# Shaping a minibinder against a HEAT repeat protein

The target is a PBS lyase HEAT domain repeat-containing protein from Methanomicrobiaceae, possibly a single domain of it. Its binding site is a mostly helical surface that mixes aromatic, aliphatic and charged side chains.

Target sequence: MARLYAERMRRSNENLELYIVQLGHRGISYRVRAAEALGNSGDEKAVMPLIDCMMNDSETEVVYMAASSLGKLHDRRAVQPLISKLKSSDKWVRRGAARSLGMIGDREAVDPVSELLSDNVPEIRAAAAEAIGMISYWDAVDSIIPLLDDPEPEVRISARRAVRMLGRGDLAD

Starting minibinder, 78 residues: MTKEELKKLVKTVAKDSDLVQEVFDKQLEAYEEAEDTDEIILKMAEILLETIENHPDADKESIHDARMILVMVLDQLS

A model of the two together, with the target as the first chain:
């Protein structure tokens, strides 16, 4: 058992380094798959390569996957880089960054994510509400309340979920 | 993920691309009898991107939308 575990760990480390190299691959699909695999690795060694990828890759599809993968790793080193992606011109990058900040759960992200509660795109408002609920910063509930009456159903659903996460399920009914 | 959930994703991501939606609708007819397995859903997203990339009427936005759909399918299935 101990020998098999050690061999599995060694193979996992070799795959990690190969995916880190693959983040520089010329093919977009290869870079996306590398970013995904690194996020699923659970290995903190993936964090800085993924941050560099998210900040520097020219393709928004790769940036999106790197941002999502950083959320899965739950490492606070990604918080400020992800905050910077909340201002992306690509709405899916903004949505992914907000979701990942919610997954990391650092209260530093509450104010930047709250700015997305008034985003023109309903999917972004919904993601921002859910992220604030996941961060579990109870003071933020007042910023969510207006979204309980948002014109878009998906935003109202996310706002109800968020107030429940914040301990105010009474506001969701 | 079901084919119906994938259809909703396509409508959301590619709402401004009639080409992507039309190609996907034809693909959905071809996969009508297939099960909703992760392999089938991923294959549909991969074929959608390949078809759009090689389509004579595709523009950069349609290709971007198709690639983003594949990326979001990968993200959800992982």
């Amino acid at each position: 058992m101990a020998r098999l575990y050690a061999e599995r760990m060694r193979r996992s480390n070799e795959n990690l380094e190969l995916y880190i190299v693959q983040l520089g691959h010329r093919g977009i699909s290869y870079r996306v798959r590398a970013a995904e695999a690194l996020g699923n690795s659970g290995d903190e060694k993936a964090v800085m390569p993924l941050i560099d990828c998210m900040m520097n890759d020219s393709e928004t599809e790769v940036v999106y996957m790197a941002a999502s993968s950083l959320g899965k790793l739950h490492d606070r080193r990604a918080v400020q880089p992800l905050i910077s992606k909340l201002k992306s011109s690509d709405k899916w990058v903004r949505r992914g960054a907000a979701r990942s900040l919610g997954m990391i759960g650092d209260r530093e992200a509450v104010d930047p994510v709250s700015e997305l509660l008034s985003d023109n795109v309903p999917e972004i408002r919904a993601a921002a509400a859910e992220a604030i609920g996941m961060i579990s910063y109870w003071d933020a509930v007042d910023s969510i309340i207006p979204l309980l009456d948002d014109p878009e159903p998906e935003v109202r659903i996310s706002a109800r979920r968020a107030v429940r996460m914040l301990g105010r399920g009474d506001l969701a009914d | 993920m079901t084919k119906e959930e994938l259809k909703k994703l396509v409508k959301t991501v590619a709402k401004d691309s009639d080409l992507v939606q039309e190609v996907f609708d034809k693909q959905l007819e071809a996969y009508e009898e297939a099960e909703d397995t992760d392999e089938i859903i991923l294959k549909m997203a991969e074929i959608l991107l390949e078809t759009i990339e090689n389509h004579p009427d595709a523009d950069k936005e349609s290709i971007h939308d198709a690639r983003m759909i594949l990326v979001m399918v990968l993200d959800q299935l992982s």

At the outset, binder helix 4 lies across target E61, Y64 and W92, and binder helix 1 also touches W92. Every structure and effect described here is computed, not measured. Each variant is made from the current lead, the best design so far, and compared with it. All mutations are in the binder.

## Around target W92, and away from the site

Is D to E at position 18, together with M to F at position 72, likely to strengthen binding? No, the pair is predicted to be neutral, and it is not kept. Binder position 18 has no stable contact with either side chain. Binder F72 retains the methionine's packing against target Y64 and W92 and adds R95, but with other contacts coming and going, no net benefit emerges.

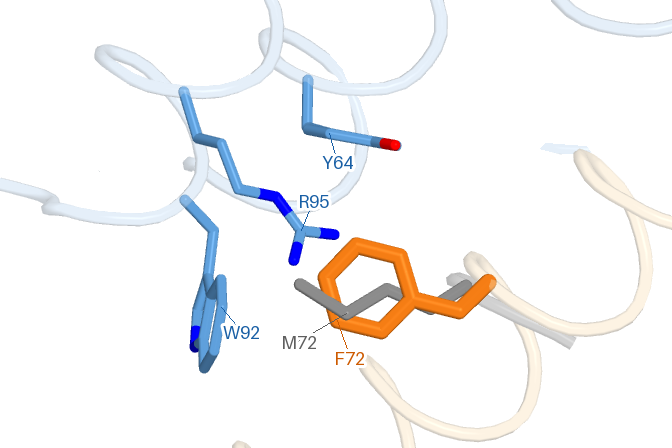
M to F at position 72 beside target Y64, W92 and R95, with the old side chain gray, the new one orange and target residues blue. Each close-up shows one of several predicted models, with close polar atoms joined by dashes; the description keeps to bonds found in a majority of the models.

If we make V to W at position 13 and M to V at position 68, do we lose affinity? Yes, predicted affinity falls sharply. In the current lead, binder V13 and M68 both rest against target W92, and M68 also meets target E61. The variant cannot be placed reliably. Tryptophan may crowd the site, or valine may be too short to replace methionine.

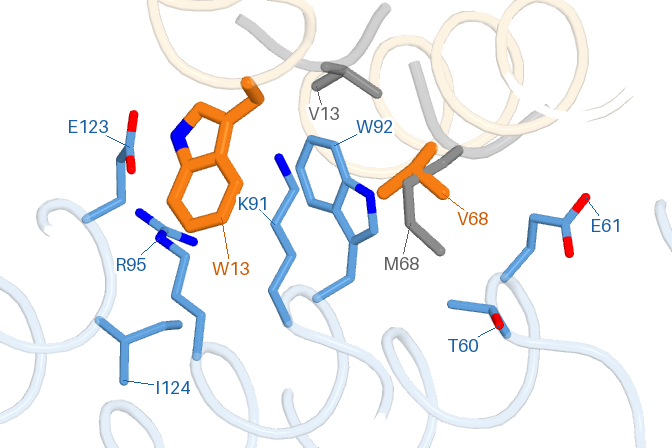
V to W at position 13 and M to V at position 68, with target residues including E61, W92 and E123.

Does Q to I at position 27, with N to S at position 54, make the binder stick better? No, modelled binding stays roughly where it was, and the starting design remains the current lead. These positions, in binder helices 2 and 3, have no lasting contact with the target before or after, which may explain the indifference.

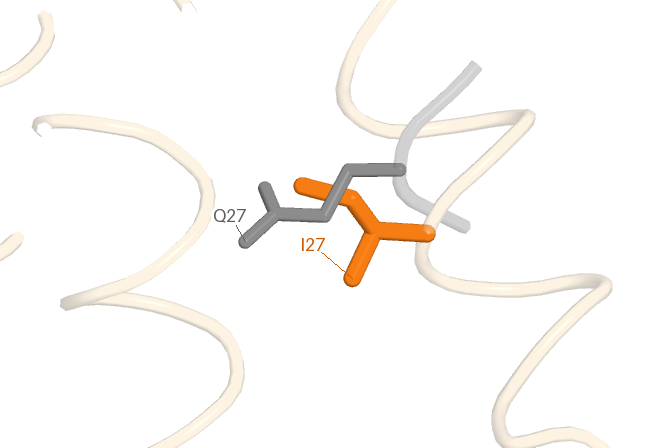
Q to I at position 27, with no target residue near enough to draw.

## Helix 4 across target E61 and Y64

What's the binding verdict on M to S at position 68 plus D to T at position 75? Unfavorable: much weaker binding is predicted. Binder D75 normally hydrogen-bonds to target Y64 and S68 and forms salt bridges with target K72 and R99. Threonine lacks that charge, while serine offers little of the nonpolar surface of binder M68. Either loss could matter, but the variant has no dependable pose to inspect.

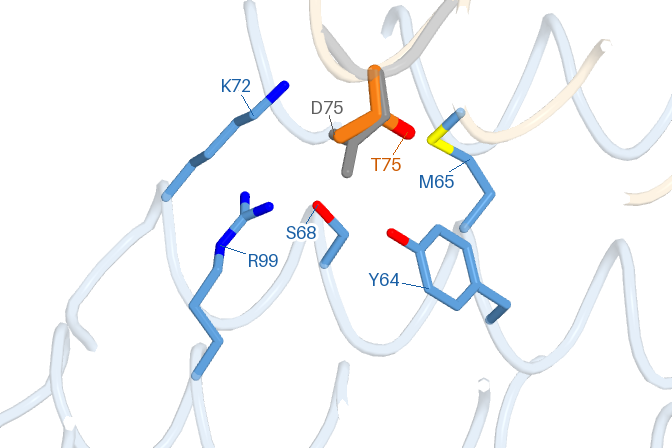
D to T at position 75, laid onto the earlier design's pose, with target Y64, M65, S68, K72 and R99.

If the current lead acquires H to M at position 64, R to K at position 67 and M to Q at position 68, which way does binding move? Steeply downward, the prediction says. All three original residues touch target E61, with binder H64 supplying a hydrogen bond and R67 a salt bridge. The variant's placement is uncertain. Polar glutamine may suit target W92 poorly, though no single mutation can be blamed.

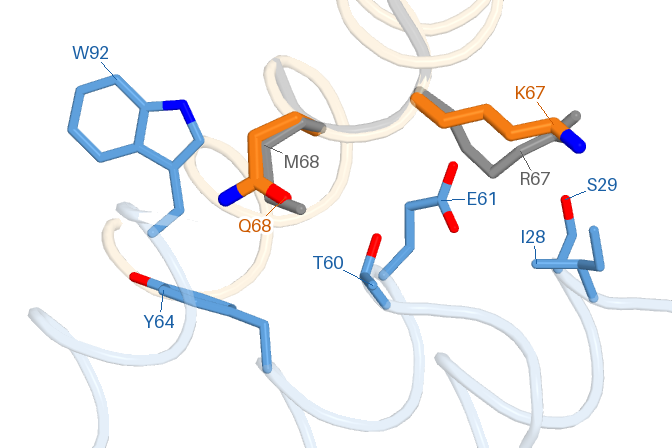
M to Q at position 68 and R to K at position 67, overlaid on the earlier pose near target I28, E61, Y64 and W92.

Are H to F at position 64, V to D at position 71 and L to V at position 74 likely to strengthen binding? No, they are expected to weaken it greatly. Binder V71 nestles among target V32, E61, Y64 and M65, whereas binder L74 only grazes the surface. No clear bound arrangement emerges. Burying an aspartate beside target E61 is a plausible cost, as is losing the hydrogen bond from binder H64.

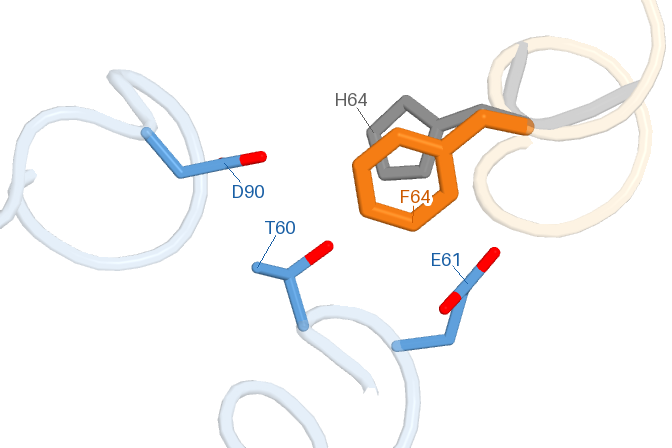
H to F at position 64, placed on the earlier pose with target T60, E61 and D90.

If we make M to Y at position 72 and D to W at position 75, do we lose affinity? Yes, computed affinity drops a long way, and the binder finds no convincing position. Since an aromatic ring at binder position 72 has already been tolerated, suspicion falls on the bulky tryptophan, which cannot form the aspartate's salt bridges. The tyrosine hydroxyl could also contribute.

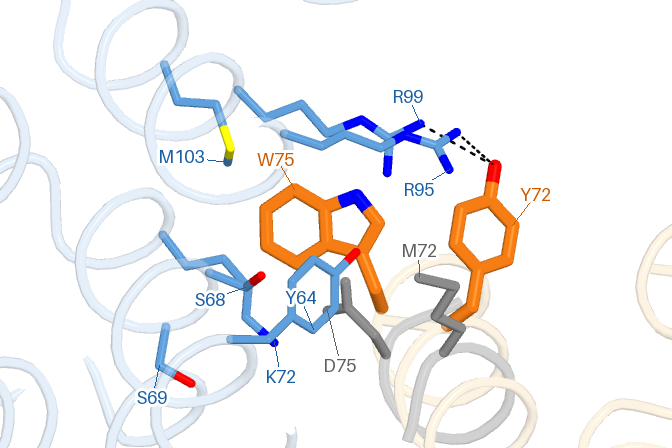
D to W at position 75 and M to Y at position 72, with target residues including Y64, S68, K72, R95 and R99.

## The K91 and W92 edge of the target, and the flanks of helix 4

Do T to S at position 12, D to E at position 65 and M to F at position 72 make the binder stick better? Yes, predicted binding improves, and this variant becomes the current lead. Binder S12 trades packing on target W92 and E123 for a hydrogen bond to target E154. Where binder D65 has no steady partner, the longer E65 forms a salt bridge with target K91 and a hydrogen bond to W92. Binder F72 lies against target W92 and R95. The glutamate's reach is an appealing explanation, but the three mutations share the credit.

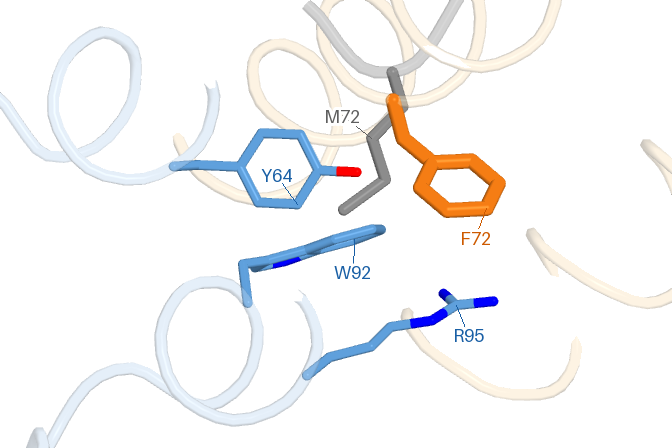
M to F at position 72, shown with target Y64, W92 and R95.

What's the verdict on H to N at position 55 with E to Q at position 61? Unfavorable: binding is predicted to weaken. Neither binder position, one in a loop and one in helix 4, holds a target contact in either form. A backbone hydrogen bond from binder V13 to target K91 disappears, so the effect may be indirect.

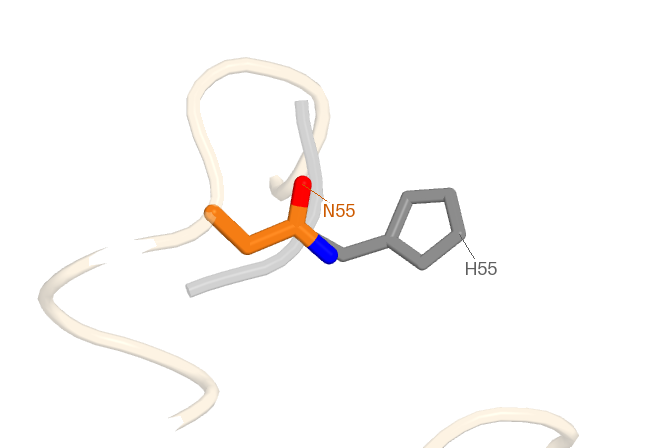
H to N at position 55, with no target residue within drawing range.

Suppose the current lead acquires E to D at position 65 and L to E at position 74: where does binding go? Far downward, by prediction. Shortening binder E65 removes its bonds to target K91 and W92, suggesting that charge needs reach here. Binder L74 packs against target E36, while E74 only brushes target V32 and E36 and brings an acid near an acid. Both mutations may hurt.

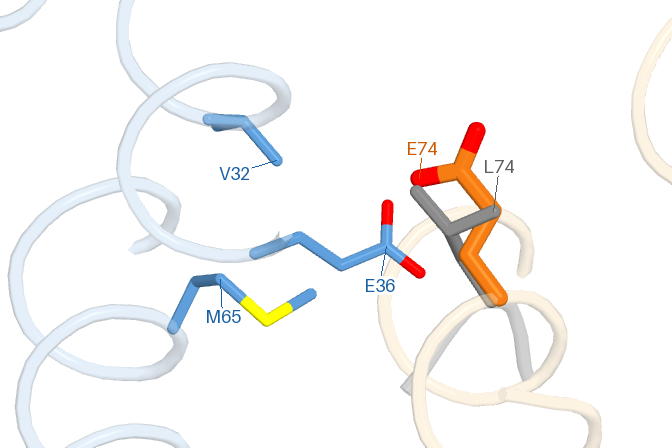
L to E at position 74, with target V32, E36 and M65.

Are M to A at position 68, L to Y at position 74 and S to W at position 78 likely to strengthen binding? No, a large loss is predicted, with no trustworthy pose. Alanine probably cannot fill the space binder M68 occupies among target T60, E61, Y64 and W92. The new rings may also crowd target E36, where binder L74 packs and the terminal S78 makes a hydrogen bond.

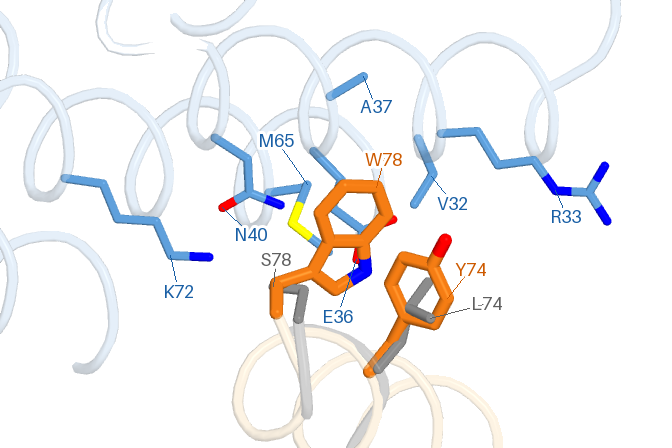
S to W at position 78 and L to Y at position 74, set on the earlier pose near target R33, E36, N40 and K72.

If we make E to D at position 46 and I to L at position 69, do we lose affinity? No, predicted affinity holds about level, and the current lead stays. Binder position 46, in helix 3, has no stable target contact either way. Binder L69 touches target W92 more lightly than isoleucine does, while binder F72 gains packing on target Y64, perhaps in compensation.

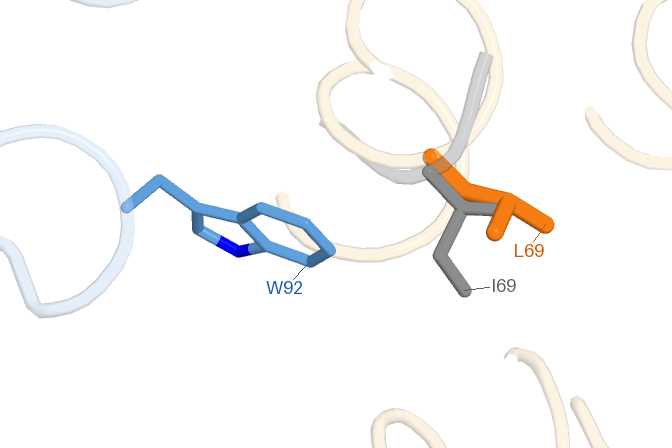
I to L at position 69, beside target W92.

Does H to N at position 55, paired with I to L at position 69, make the binder stick better? Yes, modelled binding improves, and both mutations are carried forward. Binder N55 has no steady target partner, and L69 again only skims target W92. Elsewhere, binder helix 3 engages target R33: T37 and I41 pack against it, and D38 forms a salt bridge. Each mutation has appeared without benefit in another pairing, and their own contacts do not explain this gain.

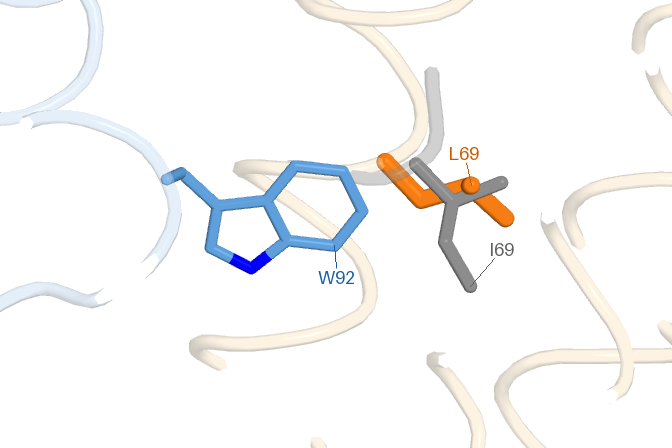
I to L at position 69, with target W92 drawn alongside.

## Helix 1 and the rim of the site

What's the binding verdict on V to F at position 13 and E to N at position 65? Unfavorable: far weaker binding is expected, and the variant's position is unresolved. Binder V13 fits against target W92 and E123, with its backbone bonded to target K91. Phenylalanine may be too large there, as tryptophan may be, and neutral asparagine cannot preserve the salt bridge of binder E65.

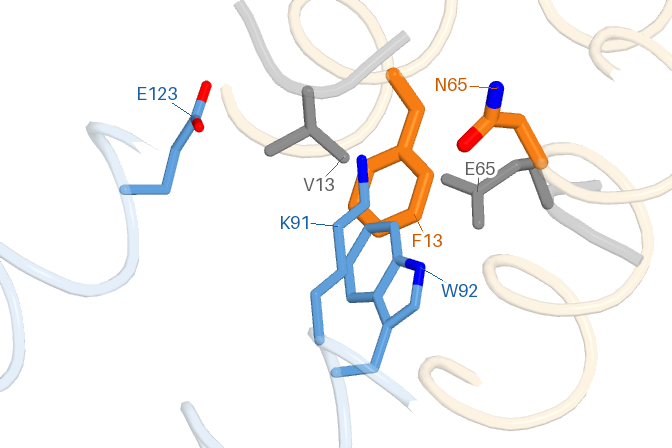
V to F at position 13 and E to N at position 65, laid onto the earlier pose with target K91, W92 and E123.

If the current lead takes on L to I at position 9 and S to L at position 12, which way does binding move? Downward, according to the prediction. Binder I9 packs against target W92, where L9 merely grazes target R95 and E123. Binder L12 meets target E154 but gives up the serine's hydrogen bond, which in the current lead goes to target E123. The helix 3 contacts with target R33 also vanish, and the new packing apparently fails to compensate.

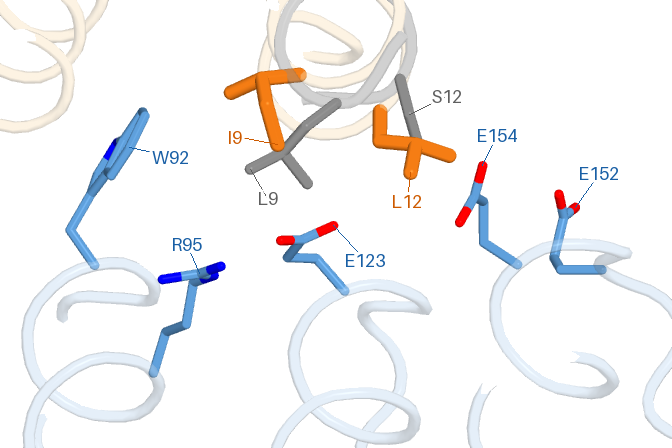
S to L at position 12 and L to I at position 9, with target W92, R95, E123, E152 and E154.

Is S to E at position 12, with S to N at position 78, likely to strengthen binding? No, it is predicted to weaken it severely. Binder E12 replaces a hydrogen bond to target E123 with a nearby like charge, which probably repels. Binder N78 loses the serine's hydrogen bond to target E36 and scarcely reaches E36 or N40. The grip on target R33 is lost again.

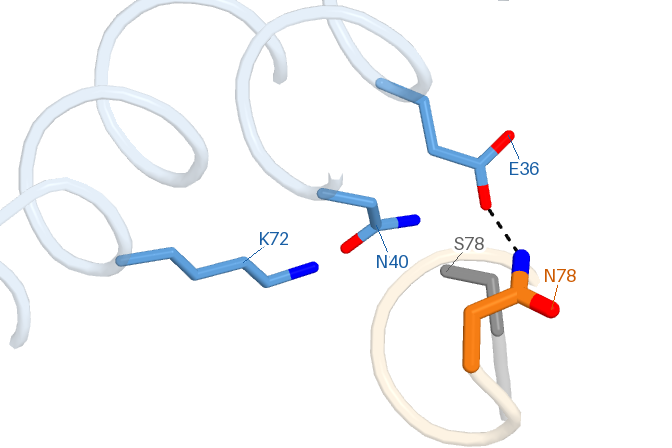
S to N at position 78, with target E36, N40 and K72.

## Facing target R33 and E61

If we make T to R at position 37 and M to Y at position 68, do we lose affinity? Yes, computed affinity falls steeply, leaving no reliable picture of the complex. Binder T37 rests on target R33, so arginine there could bring two positive charges together. A rigid tyrosine may also fit poorly where flexible binder M68 lies among target T60, E61, Y64 and W92.

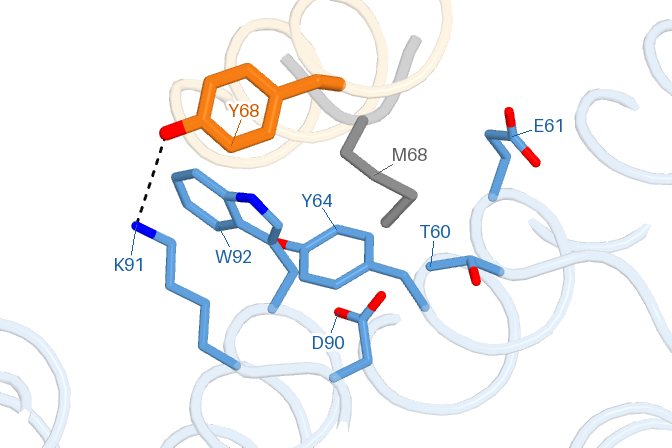
M to Y at position 68, overlaid on the earlier pose near target T60, E61, Y64 and W92.

Do D to E at position 16 and R to K at position 67 make the binder stick better? Yes, predicted binding improves, and this variant becomes the current lead. Binder loop position 16 has no stable target contact before or after. Binder K67 still packs against target E61 but lacks the arginine's salt bridge, so the contacts leave the improvement unexplained.

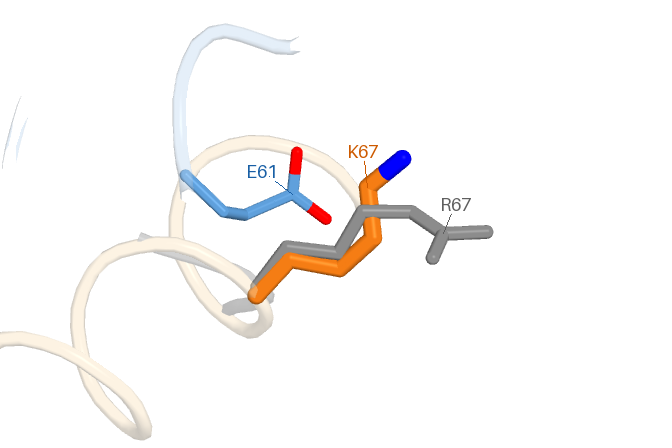
R to K at position 67, beside target E61.

## The whole interface

This last variant is the best overall and is predicted to bind far better than the starting design. It carries the new residues S12, E16, N55, E65, K67, L69 and F72.

Its sequence: MTKEELKKLVKSVAKESDLVQEVFDKQLEAYEEAEDTDEIILKMAEILLETIENNPDADKESIHEAKMLLVFVLDQLS

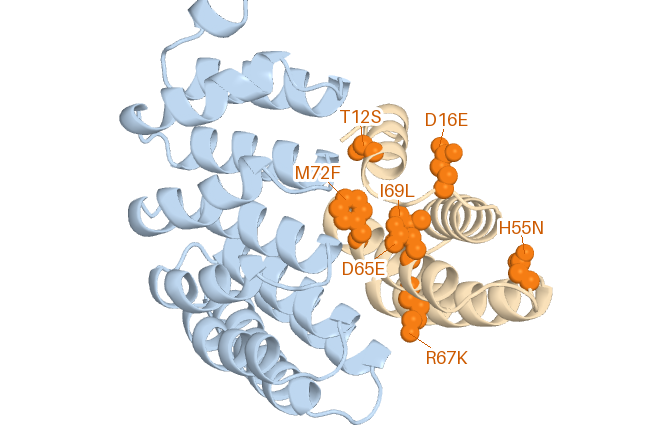
The whole final complex, with the target pale blue, the binder pale orange and side chains that differ from the start as orange spheres.

The predictions favor a nonpolar center on binder helix 4: flexible M68 against target Y64 and W92, compact V71 against target V32 and M65, and F72 against target W92 and R95. Two binder acids flank it, with E65 long enough to reach target K91, and D75 engaging target Y64, S68 and K72.

At the rim, they favor modest side chains: binder V13 beside target W92, and hydrogen-bonding S12 and S78 facing target E123 and E36, respectively. Binder T37, D38 and I41 add packing and a complementary charge around target R33.

Because the mutations come in groups, the cautions are inferences. Every variant that replaces binder M68 or D75 fares far worse in prediction. The results also argue against large rings at binder position 13, a shorter side chain at 65, and acids at 12, 71 or 74, where the target already presents glutamates.